Target, a bacterial DNA binding domain-containing protein of the excisionase family: MTEEKSENLDLLSAEEAAVYLGFSVDYIYRLARANRIPHVTFGRRFIFRKTDLYNWVGTMVQGA

Starting binder, a nanobody (VHH): EVQLLESGGGEVQPGGSLRLSCAASGFTISNSIMSWYRQAPGKQREWVSVIFAADLKRYAESVKGRFTISRDNAKNTLYLQMSSLRAEDTAVYYCTSMRFPDDEDLDISTYWGQGTLVTVKP

Predicted structure:
Amino acid sequence: MTEEKSENLDLLSAEEAAVYLGFSVDYIYRLARANRIPHVTFGRRFIFRKTDLYNWVGTMVQGA
Amino acid sequence: EVQLLESGGGEVQPGGSLRLSCAASGFTISNSIMSWYRQAPGKQREWVSVIFAADLKRYAESVKGRFTISRDNAKNTLYLQMSSLRAEDTAVYYCTSMRFPDDEDLDISTYWGQGTLVTVKP
């Protein structure tokens, strides 16, 4: 019997995104409000896709 | 004050190995995005590798499988283990950190070391 793995939802809170990137939570919020970090707005909350953040950092380091 | 000091460069034969070190002070590397760059004579600086705060690692295609980025949080030191070195790897290697300062500025700060020279003899 084979169990299909649930797709991992790579959705992060601001606190989780802060840990992932090594930024402060406040900075994550400020970047999101300024539309300078990939995010999704859901009501009053910011949600961050882990793959988007990974690619965002990759763009910054490779474009240097 | 943030400081990054690279060491471990030198001359090596093709196929040889070196380990570069980057001693960091003024911040904790475990909470930073750390990278290595290199610049060969007469060429533009190029990205080599990055390590995320969550220990995810990425490599430039030209070094994938030959170079390994790592860190020792207890020593606050970033490493680049280089193996199977080739003449085209000859360059000054720079350690960098992307940091968010506490001043609430939106600008991500990038700090650079002074570099360490790696020469792979032809």

The site was largely helical. The binder's CDR2 lay against target Tyr20 and Tyr54, its CDR1 reached target Phe23 and Val57, and its framework residues gathered around target Val61. CDR3 covered target Tyr27, Trp56 and Met60 and extended to a positively charged edge formed by target Arg30 and Arg36. Residues are numbered sequentially along each chain, without an antibody numbering scheme. All structures and changes in binding described here were predicted and scored by a computational model, and none was measured.

Round 1 tried p.Glu104Asp, which scored about level with the starting design. In CDR3, Glu104 had used its backbone to hydrogen-bond with target Arg30. The shorter aspartate formed a salt bridge with that arginine instead, and binder Pro101 came to rest against target Tyr27. The new contacts brought no net gain, and the substitution was dropped.

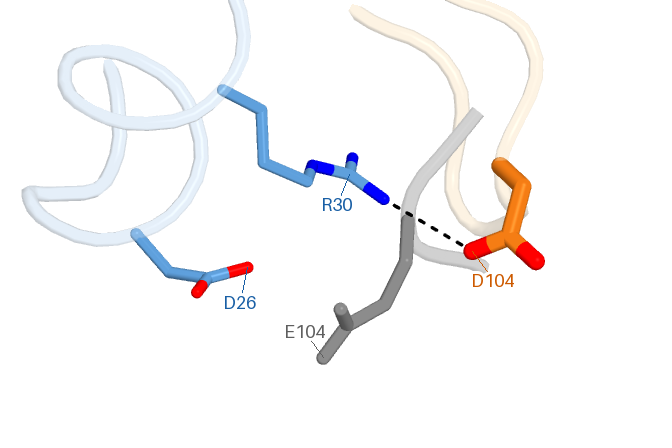
The p.Glu104Asp substitution, with the old side chain in gray, the new one in orange, and target Asp26 and Arg30 in blue. Here and below, any dashes link polar atoms that lie close in one sampled model; the text goes by what most predictions agree on, which may be fewer bonds.

In round 2, p.Arg58Ser left the score essentially unchanged. The long CDR2 arginine had leaned on target Tyr54, and serine preserved that contact while adding a hydrogen bond to it. Neither length nor positive charge seemed essential here. The starting design remained the best design so far.

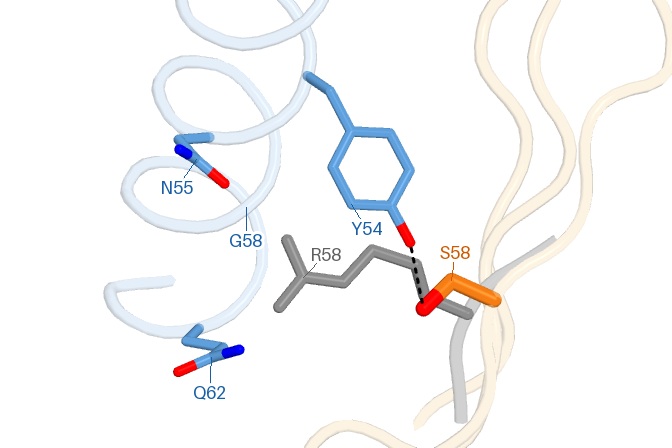
Binder p.Arg58Ser beside target Tyr54, Asn55, Gly58 and Gln62.

Round 3 combined p.Ala54Trp + p.Phe100Thr + p.Asp107Trp, and the result was inferior by the score. Binder Ala54 in CDR2 had touched target Tyr20, while in CDR3 Phe100 had met target Tyr27 and Asp107 had formed a salt bridge with target Arg36. The variant could not be placed reliably and was discarded. Added bulk, a lost aromatic ring or a lost charge pair could each have been responsible.

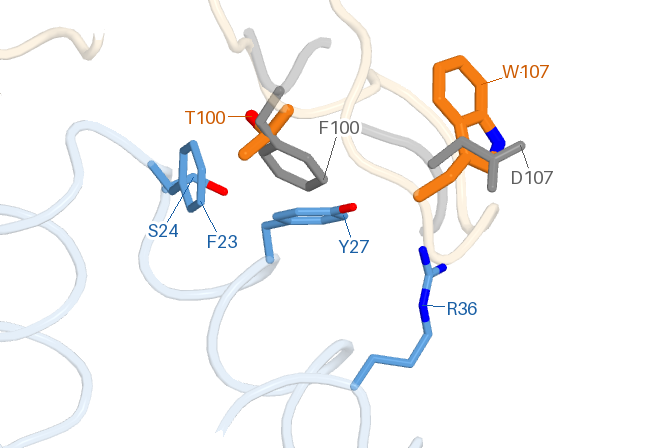
The p.Phe100Thr and p.Asp107Trp substitutions with target Phe23, Ser24, Tyr27 and Arg36.

With p.Arg58Glu, round 4 produced a design inferior by the score to the start. No dependable pose showed what became of the contact with target Tyr54. Since serine had been tolerated, losing the arginine was unlikely to be the whole cause, and a negative charge may have suited this spot poorly. Binder Arg58 stayed.

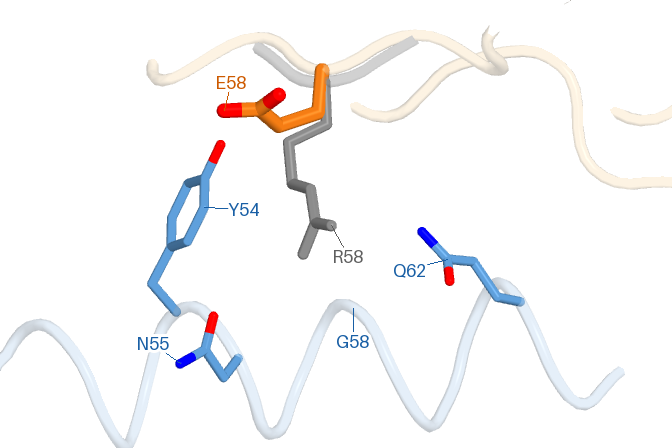
The p.Arg58Glu variant laid onto the earlier design's pose, near target Tyr54, Asn55, Gly58 and Gln62.

Round 5 tested p.Ile108Leu, and the score hardly moved. Isoleucine in CDR3 had sat against target Trp56 and Met60. Leucine kept Met60 but exchanged Trp56 for target Phe23 and Tyr27. This nonpolar patch appeared to accept either branching pattern, and leucine was not adopted.

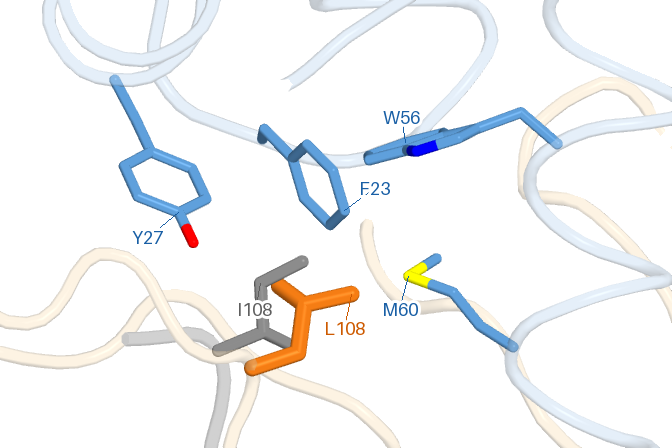
Binder p.Ile108Leu among target Phe23, Tyr27, Trp56 and Met60.

The round 6 substitution, p.Ile33Tyr, proved inferior by the score. Ile33 had given CDR1 a hydrophobic contact with target Phe23 and Val57, whereas the placement of the tyrosine variant was uncertain. A large ring with a polar tip may have been too much for the space, so the substitution went no further.

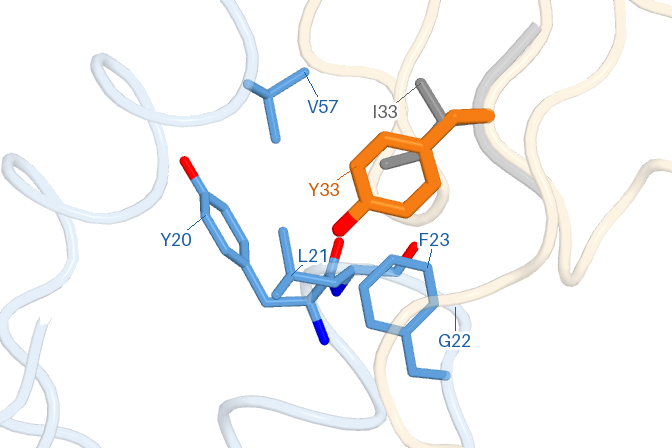
The p.Ile33Tyr variant overlaid on the earlier design's pose, with target Tyr20, Leu21, Phe23 and Val57.

Round 7 introduced p.Glu104Ser and scored on a par with the start. The backbone hydrogen bond to target Arg30 disappeared, and serine only grazed that residue. Together with the aspartate result, this suggested that binder position 104 contributed little in the starting design. Glutamate was retained.

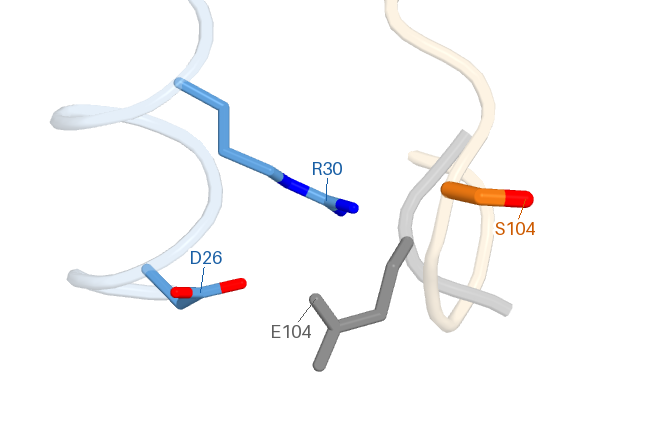
Binder p.Glu104Ser next to target Asp26 and Arg30.

In round 8, p.Leu56Asp was superior by the score. Leucine in CDR2 had lain against target Tyr20 and Tyr54, while aspartate gave up Tyr54, stayed against Tyr20 and hydrogen-bonded to it. Binder Ala54 also gained a backbone-to-backbone hydrogen bond with Tyr20, and binder Leu106 reached target Arg36. Tyrosine offers a hydroxyl as well as a ring, so a polar partner plausibly anchored the loop more precisely. This became the best design so far.

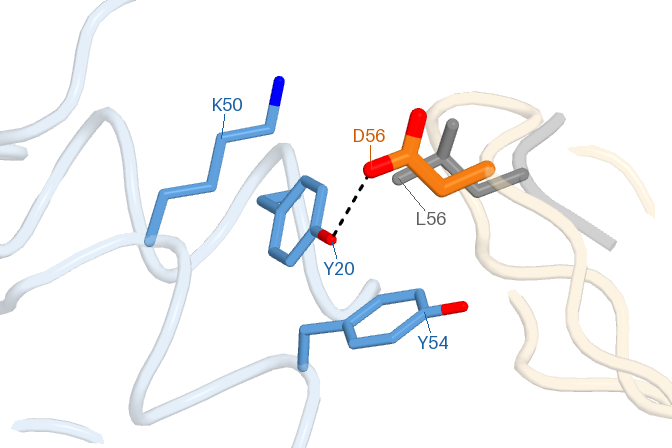
Binder p.Leu56Asp with target Tyr20, Lys50 and Tyr54.

Round 9 added p.Arg58Thr to that design, with no appreciable change in score. By then, binder Arg58 both touched target Tyr54 and hydrogen-bonded to its backbone. Threonine kept only the packing, again suggesting that a small neutral residue could serve here. It was not carried forward.

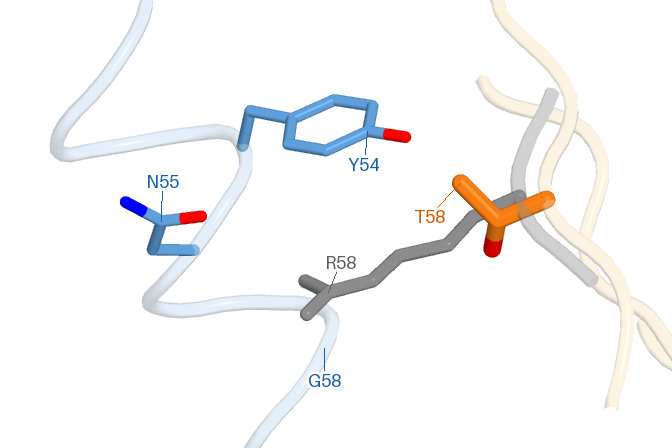
Binder p.Arg58Thr alongside target Tyr54, Asn55 and Gly58.

Round 10 brought p.Phe100Tyr, which the score rated superior. The CDR3 ring remained against target Phe23 and Tyr27, and the tyrosine added a hydrogen bond to the backbone of target Ser24. The gain probably came from reaching a polar group without sacrificing aromatic contact. Tyr100 joined Asp56 in the best design so far.

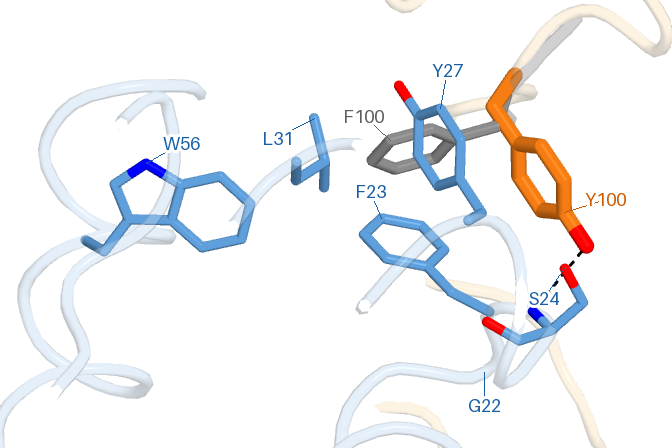
Binder p.Phe100Tyr amid target residues including Phe23, Ser24 and Tyr27.

In round 11, p.Ile33Val + p.Asp55Gly + p.Ile108Pro gave a design superior by the score. Binder Val33 held on to target Leu21 and Val57 but no longer reached Phe23. Binder Pro108 kept target Phe23 and traded Tyr27 and Met60 for Trp56. Position 55 in CDR2 had no persistent contact before or after.

The pose also shifted. Binder Ala53 gained a backbone-to-backbone hydrogen bond with target Tyr20, and binder Ala54 met target Val19. In the framework, Tyr37 lost its hydrogen bond to the target Val61 backbone and picked up target Gln62, while Trp47 left both residues. Smaller side chains and altered loop flexibility may have let the binder settle differently, but no single substitution could be credited. All three were kept.

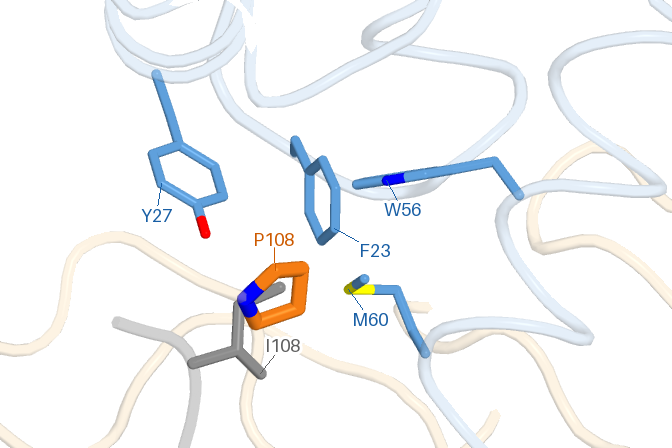
The p.Ile108Pro substitution with target Phe23, Tyr27, Trp56 and Met60.

Round 12 paired p.Asp102Glu + p.Thr110Pro, and by the score the variant was far inferior to the best design so far. Within CDR3, Asp102 had made no lasting contact, whereas Thr110 had rested on target Met60 and Val61. The variant yielded no trustworthy pose and was set aside. This round alone could not separate the two effects.

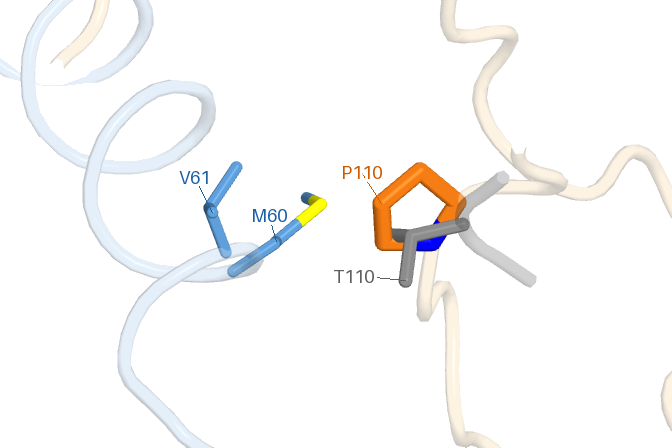
The p.Thr110Pro substitution beside target Met60 and Val61.

Round 13 took p.Asp102Glu alone, which was neutral by the score and was not kept. Neither acid engaged the target consistently, so lengthening the side chain while preserving its charge apparently mattered little.

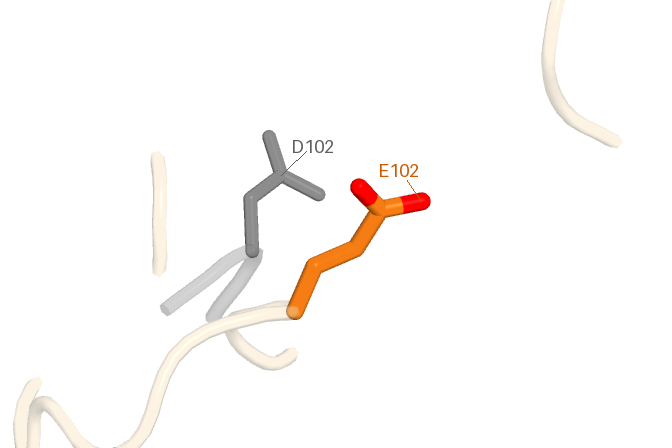
Binder p.Asp102Glu, with no target residue near enough to be drawn.

On its own in round 14, p.Thr110Pro was far inferior by the score. Threonine's contact with target Met60 and Val61 gave way to an arrangement that could not be modelled with confidence. This substitution was thus sufficient to account for round 12. Proline restricts the backbone and lacks an amide hydrogen, either of which may have disturbed CDR3. Thr110 stayed.

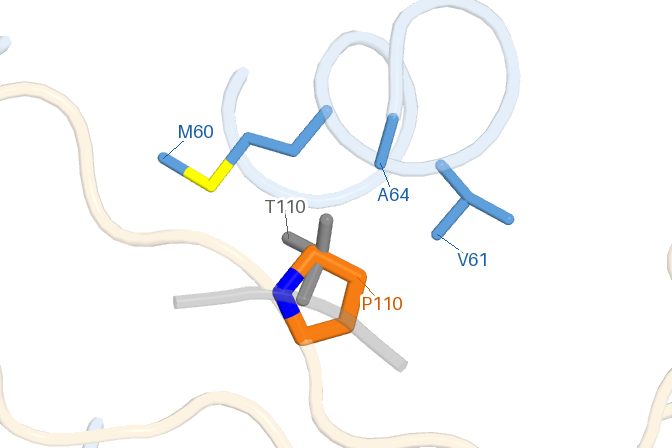
Binder p.Thr110Pro near target Met60, Val61 and Ala64.

For round 15, p.Asp56Trp + p.Arg58Met came out greatly inferior by the score and was rejected. Binder Asp56 had hydrogen-bonded to target Tyr20, and binder Arg58 had lain against target Tyr54. Replacing the small acid with a bulky indole could have undone the gain of round 8. Without a reliable pose or a separate test of methionine, however, the cause remained open.

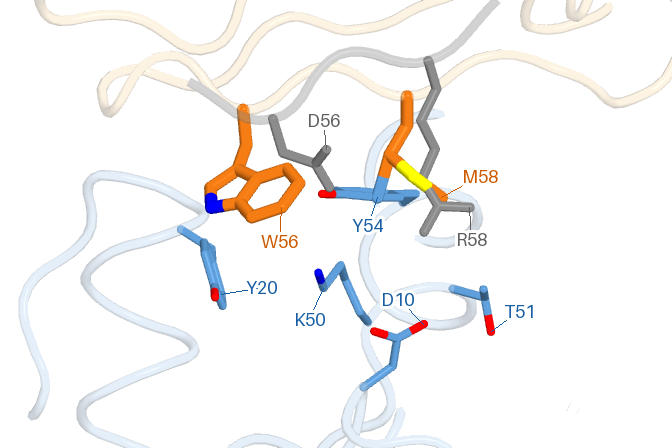
Binder p.Asp56Trp + p.Arg58Met with target Asp10, Tyr20, Lys50, Thr51 and Tyr54.

Round 16 applied p.Ala54Asp + p.Tyr100His, a combination superior by the score. In CDR2, Asp54 still touched target Tyr20 but lost alanine's backbone hydrogen bond to it and the contact with target Val19. Binder Thr96 also parted from target Val61. In CDR3, Tyr100 had by this stage no hydrogen bond to target Ser24. Histidine touched that serine and bonded to it while staying against target Phe23 and Tyr27. The compact polar ring offered a plausible explanation, though neither substitution was tested alone. Both entered the best design so far.

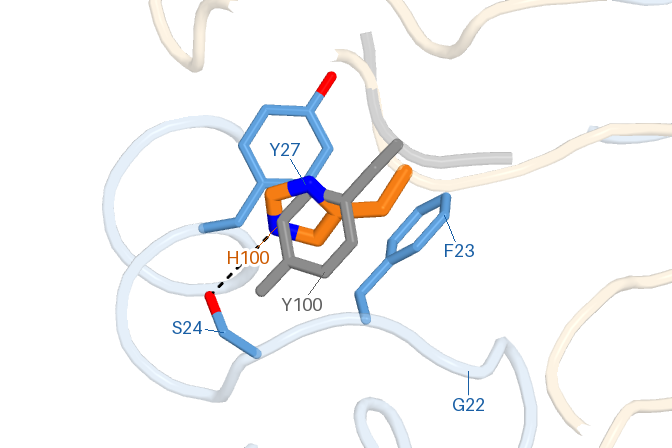
The p.Tyr100His substitution with target Gly22, Phe23, Ser24 and Tyr27.

In round 17, p.Asp54Leu + p.Glu104Trp was inferior by a wide margin in the score. Binder Leu54 touched target Val19 as well as Tyr20. Binder Glu104 had by now acquired a hydrogen bond to target Ser24 and a salt bridge with target Arg30, and tryptophan lost both, merely lying against target Asp26, Tyr27 and Arg30. Binder Thr96 regained target Val61, but binder Trp112 lost its hydrogen bond to that residue's backbone, and binder Ala53 left target Leu21. Extra nonpolar contact apparently could not replace the polar interactions, although the blame could not be divided. Neither substitution was kept.

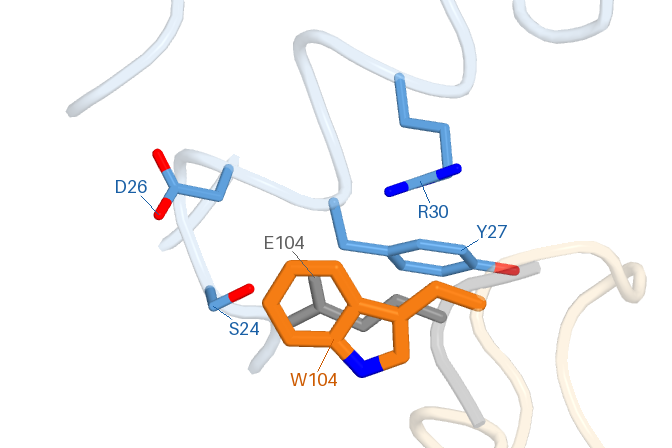
The p.Glu104Trp substitution with target Ser24, Asp26, Tyr27 and Arg30.

Round 18 placed p.Thr110Pro in the round 16 design, and the score judged it far inferior. Here a pose was available, in which proline touched target Met60 and Val61 just as threonine had. The losses lay elsewhere in CDR3: His100 gave up its hydrogen bond to target Ser24 and its contact with target Tyr27, and a backbone hydrogen bond to Tyr27 passed from binder Leu106 to Asp105. This fitted the idea that proline distorted the wider loop, and threonine was retained.

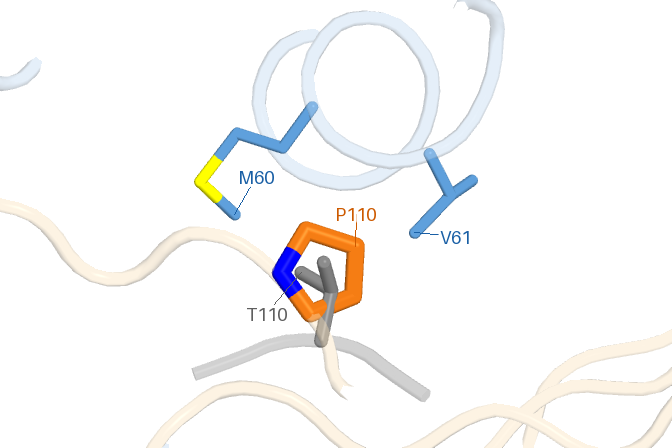
Binder p.Thr110Pro shown with target Met60 and Val61.

The best design overall was that of round 16, carrying p.Ile33Val + p.Ala54Asp + p.Asp55Gly + p.Leu56Asp + p.Phe100His + p.Ile108Pro relative to the start. It was far superior to the starting design by the score, and its interface was predicted with confidence.

Final sequence: EVQLLESGGGEVQPGGSLRLSCAASGFTISNSVMSWYRQAPGKQREWVSVIFADGDKRYAESVKGRFTISRDNAKNTLYLQMSSLRAEDTAVYYCTSMRHPDDEDLDPSTYWGQGTLVTVKP

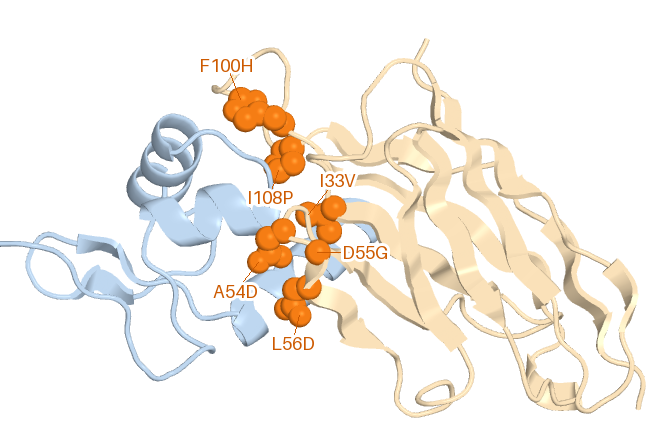
The whole final complex, with the target in pale blue, the binder in pale orange, and the side chains that differ from the start as orange spheres.

Taken together, the predictions favored compact nonpolar side chains over the target's hydrophobic patch, with polar partners around it. Binder Val33, Met98, Pro108 and Thr110 covered target Leu21, Phe23, Trp56, Val57, Met60 and Val61, while framework Tyr37 and Trp112 met target Val61 and Gln62. In CDR2, the preferred arrangement held target Tyr20 with the Phe52 ring, the Ala53 backbone and a small acid at position 56, which finally also paired with target Lys50. In CDR3, the predictions favored a ring at position 100 able to lie against target Phe23 and Tyr27 while hydrogen-bonding to Ser24. Acids at binder positions 104, 105 and 107 complemented target Arg30 and Arg36, although serine at 104 had been tolerated early on.

The predictions argued against proline at binder position 110, tyrosine at 33 and glutamate at 58, where arginine, serine and threonine were all acceptable. They also disfavored replacing the binder's interface acids with bulky hydrophobic residues, though that evidence came only from combined substitutions.